The starting design is a nanobody (VHH) of 124 residues, and it has no reliably modelled position on its target, a bacterial DUF2442 domain-containing protein. Every structure and binding outcome here comes from computation, and none has been measured.

Target sequence: MSMLKIVDVKHLENYELQLVFNDETIVIVDLKNELDGPIFAPLRELNYFQSVSLDADTGTISWSNGADFAPEFLKELGKDSKVYQEAPAL

Starting nanobody: QVQLVESGGGLVQAGGSLKVSCAASGRTFKVMTMAWFRQAPGKEREFVSGITSDGFTVYADSVKGRFTISRDNTKNTVSLQMDSLKPEDTAVYYCAANKGSFRSNIRGIDADYWGQGTQVTVSS

Computed backbone of the complex, before any changes:
């Protein structure tokens, strides 16, 4: 199986992100409780949090200060958040 | 959230062996990078060894060949087997976990979650 990657990210509201993985999973993660410590604390500022970008080389989301999350961590976290999956269109 | 609890520390003679273990709570353990750090009196905390969720290992030069890190995702544990111990290995050993990618976090000097530490003392 190929490495798990994030292929799309969308900021929703507050600290919620919608993520699409290369295995077609779609999750909504809430990162509010994950923003502790020196590398993550700056992300508590919502304008900065919104600047999240997709790094095609690593296959995950990141911020300009070097903060990132492993795709596997985010997928596992999304199972506890308001996870919503619509039936596939196919 | 992850809670980390170390065990297995103690007093051992130089040249001896000791295994320290870390029990993790929380279902995200299996997808996190785990690491051991240590801090000797009067010194800065330093990286000892790390292991990714899929089993890739890294060691500090000072312990390579003597220490072996392993993990058991079914028991939510990470262990550090320490052989050929030296008095310079005396320190509090901390279990640590990271949420980020293995490229950016396994070799850092900090971590997202920390245990309380276990004392290892190597007598000459």
């Amino acid at each position: 199986m190929s490495m798990l990657k994030i292929v799309d990210v969308k900021h929703l509201e507050n600290y919620e992100l919608q993520l699409v993985f290369n295995d077609e999973t779609i999750v909504i993660v809430d990162l509010k409780n994950e923003l502790d410590g020196p590398i993550f604390a700056p992300l508590r500022e919502l304008n900065y949090f919104q600047s999240v970008s997709l790094d095609a080389d690593t296959g995950t989301i990141s911020w300009s200060n070097g903060a990132d999350f492993a795709p596997e961590f985010l997928k596992e976290l999304g199972k506890d958040s308001k996870v919503y999956q619509e039936a596939p269109a196919l | 959230q992850v809670q980390l609890v170390e065990s297995g520390g103690g007093l051992v003679q130089a040249g001896g062996s000791l295994k320290v273990s870390c029990a993790a709570s929380g279902r995200t353990f299996k997808v996190m990078t785990m690491a051991w750090f240590r801090q000797a009196p009067g010194k800065e905390r330093e990286f000892v060894s790390g292991i990714t969720s899929d089993g890739f290992t890294v060691y500090a030069d000072s312990v390579k060949g003597r220490f072996t890190i392993s993990r058991d995702n079914t028991k939510n544990t990470v262990s550090l087997q320490m052989d050929s111990l030296k008095p310079e290995d005396t320190a509090v050993y901390y279990c640590a976990a990271n949420k980020g990618s293995f490229r950016s976090n396994i070799r850092g000097i900090d971590a997202d979650y920390w245990g309380q530490g276990t004392q290892v003392t190597v007598s000459s």

Residues are numbered sequentially along each chain, without an antibody numbering scheme. All mutations are in the nanobody, and each variant is built on and compared with the running best, initially the starting design.

Does changing threonine 28 to alanine and glycine 100 to phenylalanine make the nanobody bind better? No, it is predicted to bind worse. The mutations shorten a side chain in the CDR1 loop and add a bulky ring in CDR3. Neither this variant nor the starting design settles convincingly on the target, so contacts cannot explain the decline. Both mutations are dropped.

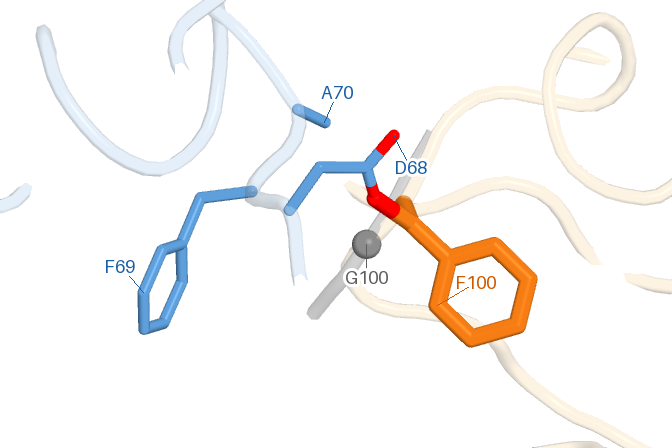
Glycine 100 to phenylalanine beside the target's Asp68, Phe69 and Ala70, with the old side chain in gray, the new one in orange and target residues in blue. Each close-up shows one of several predicted models, with close polar atoms joined by dashes; the text goes by what most predictions agree on, which may be fewer bonds.

After changing threonine 28 to leucine, how well does the nanobody bind? Better than before, the prediction says. Where Thr28 had no dependable placement, Leu28 nestles against Phe73, Glu76 and Leu77 on a target helix. Leucine is longer than threonine and has no hydroxyl to satisfy, so it probably gives CDR1 an anchor on this largely hydrophobic patch. This variant becomes the running best.

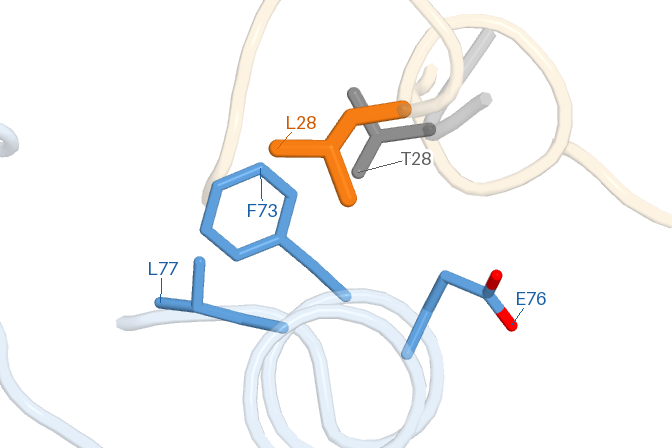
Threonine 28 to leucine, with the target's Phe73, Glu76 and Leu77.

What do serine 53 to asparagine and glycine 100 to phenylalanine do to affinity? They reduce predicted affinity sharply. In the running best, Ser53 in CDR2 grazes the target's Glu72, and Gly100 lies lightly against its Asp68, Phe69 and Ala70. The variant loses any clear placement. There may be no room for a ring so close to that target loop, but the asparagine could also be responsible. Neither is kept.

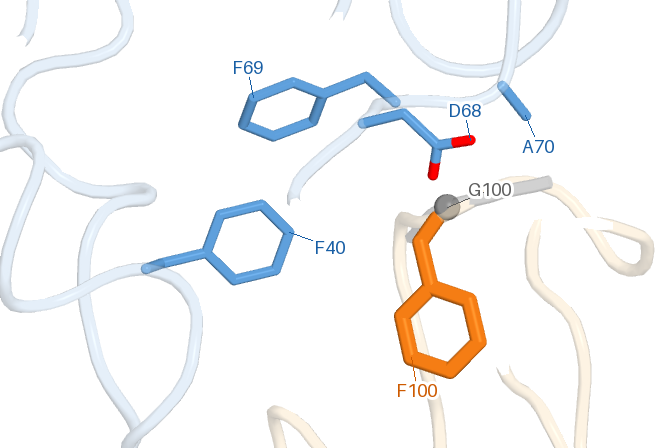
Glycine 100 to phenylalanine, with the target's Phe40, Asp68, Phe69 and Ala70.

Do lysine 30 to arginine and serine 104 to proline improve binding? No, predicted binding stays about the same. In CDR1, Arg30 preserves the lysine's salt bridge to the target's Glu76, but no longer lies against that residue and brings its positive charge near the target's Lys79. In CDR3, proline removes Ser104's hydrogen bond to the target's Asp68. The pair may hide offsetting effects, and the running best is unchanged.

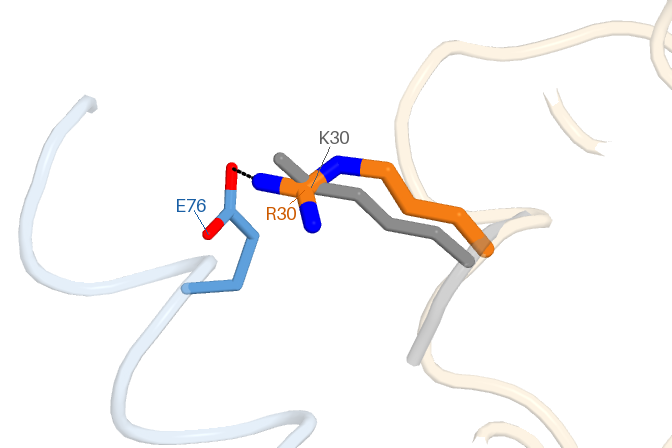
Lysine 30 to arginine, with the target's Glu76.

How well does the nanobody bind after threonine 52 to serine and isoleucine 109 to valine? It is predicted to bind better. Each mutation trims one methyl group, the first in CDR2 and the second in CDR3. Neither position holds a lasting contact with the target before or after, so the contacts leave the gain unexplained. The loops may settle differently, and neither mutation can take the credit alone. Both are carried forward.

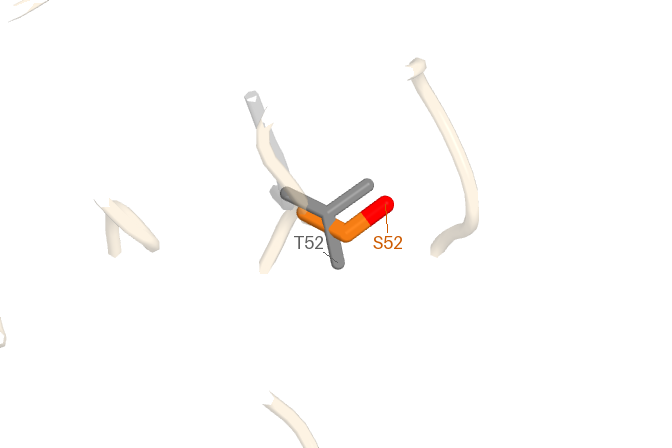
Threonine 52 to serine, with no target residue close enough to draw.

What happens to affinity with serine 53 to tyrosine and serine 104 to threonine? Predicted affinity falls. Ser53 had been brushing the target's Glu72 and Ser104 donating a hydrogen bond to its Asp68, but the variant has no trustworthy position on the target. Tyrosine may crowd the space beside Glu72, or threonine's extra methyl group may disturb CDR3. Both mutations are discarded.

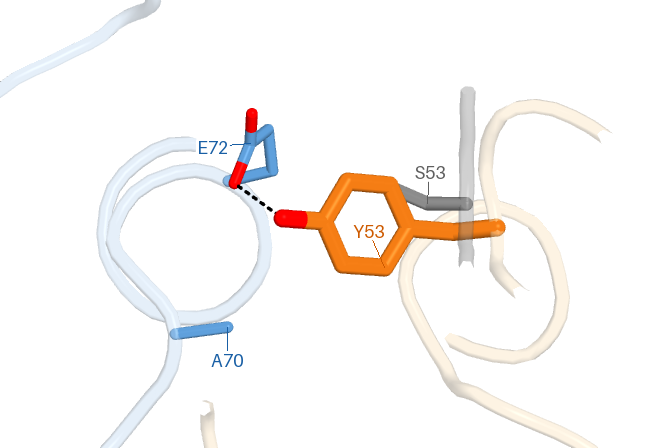
Serine 53 to tyrosine, with the target's Ala70 and Glu72.

Do serine 53 to aspartate and aspartate 112 to histidine strengthen binding? No, the variant is predicted to bind far worse. Ser53 had been just within reach of the target's Glu72, and Asp112 in CDR3 had rested on its Phe40. Now the model cannot place the nanobody with confidence. An aspartate near Glu72 would invite repulsion, and a histidine ring might fit poorly against Phe40, though the two effects cannot be separated. The running best stands.

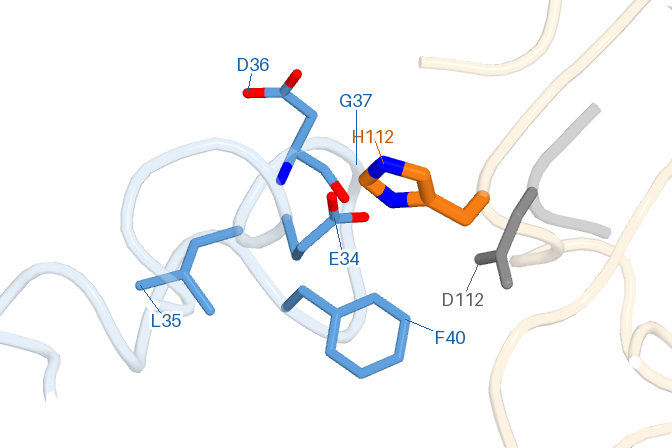
Aspartate 112 to histidine, with the target's Glu34, Leu35, Asp36, Gly37 and Phe40.

After phenylalanine 56 to asparagine and serine 101 to isoleucine, how does the nanobody fare? It is expected to bind better. Position 56 in CDR2 makes no regular contact with either side chain. In CDR3, Ile101 gives up the serine's side-chain hydrogen bond to the target's Asp68, retains the backbone one, and packs against the target's Thr58 and Ala70.

Elsewhere, Ser53 gains a hydrogen bond to the target's Glu72, and Arg103 forms a salt bridge with Asp68 as Ser104 lets go of it. Burying isoleucine against small target side chains plausibly helps, although Asn56 may contribute too. Both mutations join the running best.

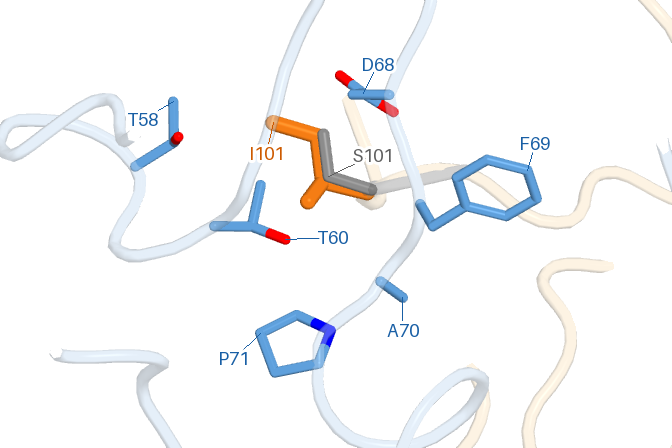
Serine 101 to isoleucine, with the target's Thr58, Thr60, Asp68 and Ala70.

What does phenylalanine 102 to leucine do to affinity? It leaves predicted affinity about where it was. Neither side chain at this CDR3 position engages the target steadily. The nanobody's Arg27 loses a hydrogen bond to the backbone of the target's Glu76, Ser53 loses its bond to the target's Glu72, and the nanobody's Asp54 comes near that same glutamate. These shifts apparently cost little, and Phe102 stays.

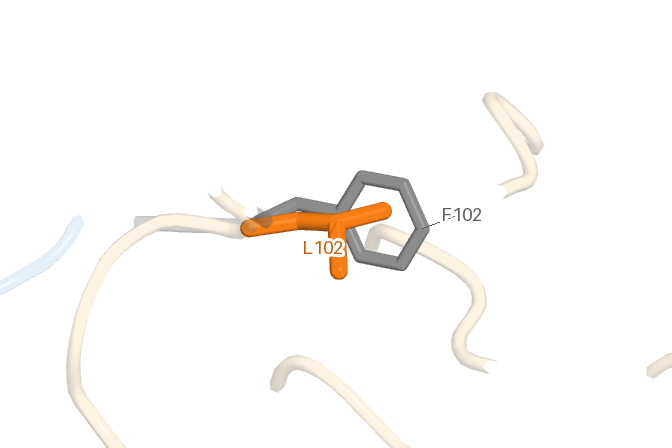
Phenylalanine 102 to leucine, with no target residue close enough to draw.

Does isoleucine 101 to threonine make the nanobody bind better? No, modelled binding weakens. Thr101 keeps the backbone hydrogen bond to the target's Asp68, adds one from its hydroxyl and leans on that residue, but the packing against the target's Thr58 and Ala70 disappears. Serine bonded to Asp68 in much the same way, which suggests that nonpolar contact is worth more here than an extra hydrogen bond that water could also supply. Ile101 is retained.

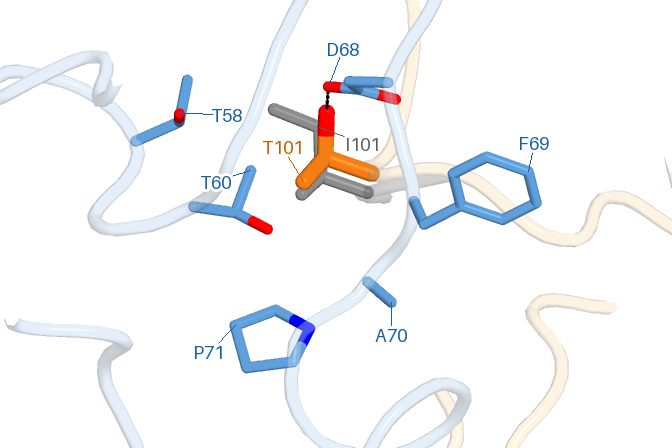
Isoleucine 101 to threonine, with the target's Thr58, Thr60, Asp68 and Ala70.

With alanine 111 changed to valine, how well does the nanobody bind? About as well as before, by prediction. This CDR3 position has no stable contact with the target either way, so the added hydrophobic bulk seems to find nothing there to cover. Ile101 picks up some packing against the target's Asp68, without evident benefit. The mutation is not kept.

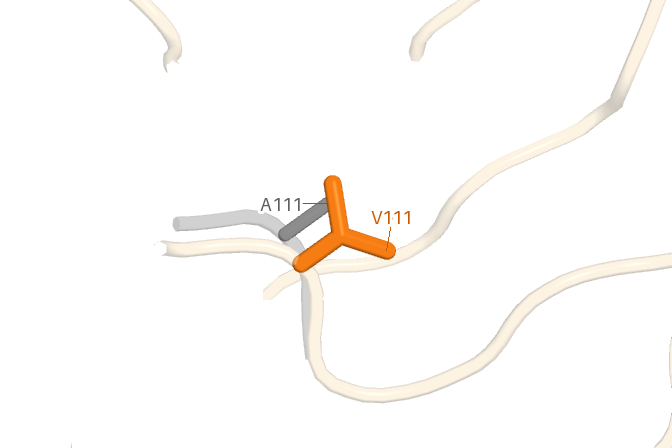
Alanine 111 to valine, with no target residue close enough to draw.

How does asparagine 98 to histidine affect affinity? Computed affinity hardly moves. Neither residue at this CDR3 position makes a persistent contact. Ile101 again leans on the target's Asp68, while Gln1 in the nanobody's framework loses its hydrogen bond to the backbone of the target's Asn33. These changes may be minor or may cancel, and the running best keeps Asn98.

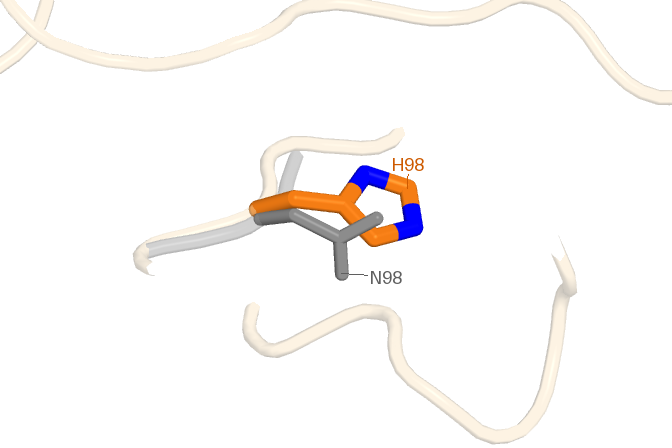
Asparagine 98 to histidine, with no target residue close enough to draw.

Is binding better with isoleucine 101 to threonine and arginine 107 to threonine together? No, it is predicted to be worse. Thr101 again trades packing on the target's Thr58 and Ala70 for closer ties to its Asp68, and Ser53's hydrogen bond to the target's Glu72 goes. Position 107 in CDR3 has no firm contact before or after. Since Thr101 is unfavorable alone, it could account for the decline. Both mutations are dropped.

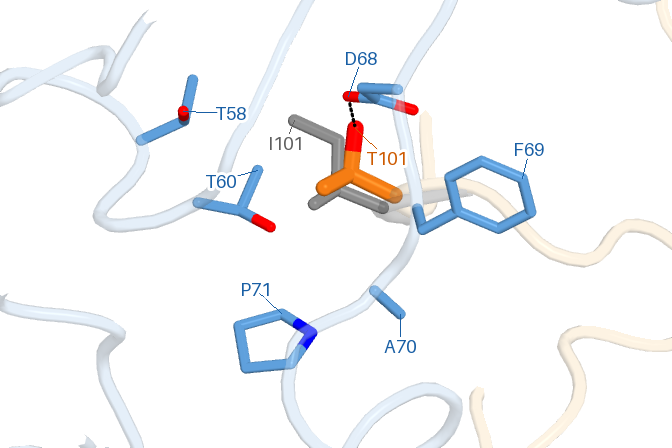
Isoleucine 101 to threonine, with the target's Thr58, Asp68, Phe69 and Ala70.

After leucine 28 to phenylalanine, how well does the nanobody bind? The prediction is about the same as before. The ring covers the same target residues as leucine: Phe73, Glu76 and Leu77. Meanwhile the nanobody's Lys30 stops packing on Glu76, its Met32 leaves Phe73, and Ser53 loses its bond to the target's Glu72. The patch seems to accept either large hydrophobic side chain, with the bulkier one perhaps displacing its neighbors. Leu28 remains.

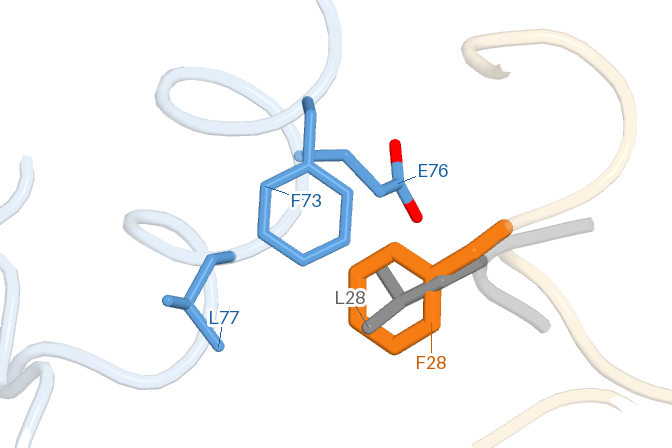
Leucine 28 to phenylalanine, with the target's Phe73, Glu76 and Leu77.

What does lysine 30 to tyrosine do to affinity? It lowers the predicted affinity. Tyr30 still rests on the target's Glu76, but offers a neutral hydrogen bond in place of the salt bridge. The nanobody's Arg27 also loses both its salt bridge and its hydrogen bond to Glu76, and Ser53 parts from the target's Glu72. Given that arginine was tolerated at position 30 in a paired variant, positive charge probably matters here. Lys30 stays.

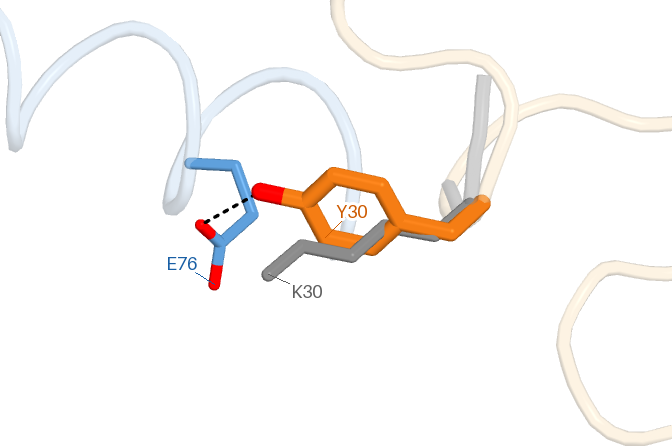
Lysine 30 to tyrosine, with the target's Glu76.

Does serine 104 to proline, on its own, improve binding? Yes, predicted binding goes up. Neither Ser104 nor Pro104 holds on to the target in this setting, so contacts do not explain the gain. Proline restricts the backbone and may steady CDR3. When it came paired with Arg30 and brought no net change, it cost a hydrogen bond to the target's Asp68, which the serine has since given up anyway. The mutation is kept.

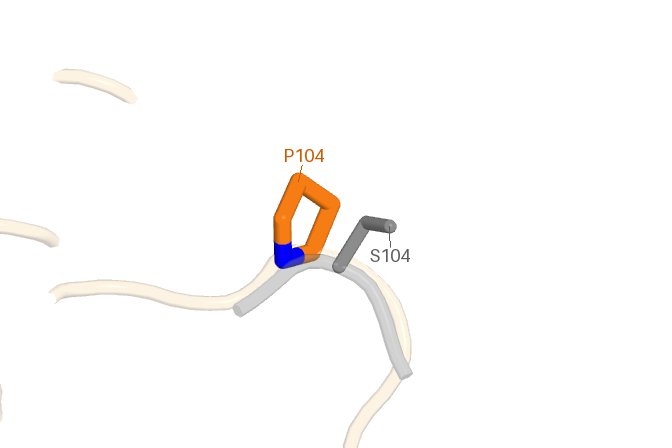
Serine 104 to proline, with no target residue close enough to draw.

That variant is the best overall, carrying Leu28, Ser52, Asn56, Ile101, Pro104 and Val109. It is predicted to bind far better than the starting design, although confidence in its modelled interface is only moderate.

Final nanobody: QVQLVESGGGLVQAGGSLKVSCAASGRLFKVMTMAWFRQAPGKEREFVSGISSDGNTVYADSVKGRFTISRDNTKNTVSLQMDSLKPEDTAVYYCAANKGIFRPNIRGVDADYWGQGTQVTVSS

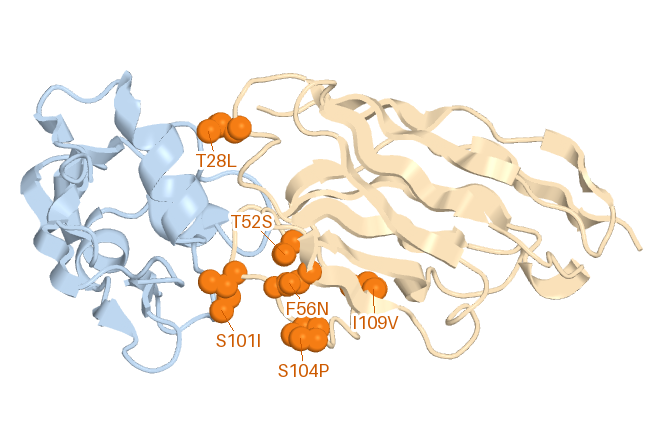
The whole final complex, with the target in pale blue, the nanobody in pale orange and side chains that differ from the start as orange spheres.

For this target, the predictions favor hydrophobic anchors flanked by positive charge. In CDR1, position 28 suits a large nonpolar side chain on the target's Phe73 and Leu77, with the nanobody's Val31 and Met32 also covering Phe73. Lys30 pairs with the target's Glu76, and Arg27 with both Glu76 and Asp80.

In CDR3, position 101 suits isoleucine, which in the final model packs on the target's Thr58, Thr60 and Ala70 while its backbone bonds to Asp68. Arg103 forms a salt bridge with that aspartate, and proline is favored at 104. Lys99, never varied, pairs with the target's Glu34, lies across its Phe40, Phe69 and Phe73, and bonds backbone to backbone with Ala70. The nanobody's Asp112 also rests on Phe40, while Gln1 bonds to the target's Asn33 and Asp36.

The predictions argue against a small polar side chain at nanobody position 101 and against trading the charge at 30 for tyrosine. They also suggest leaving Ser53, Gly100 and Asp112 alone, though the replacements tried there all came in pairs and their individual costs remain uncertain.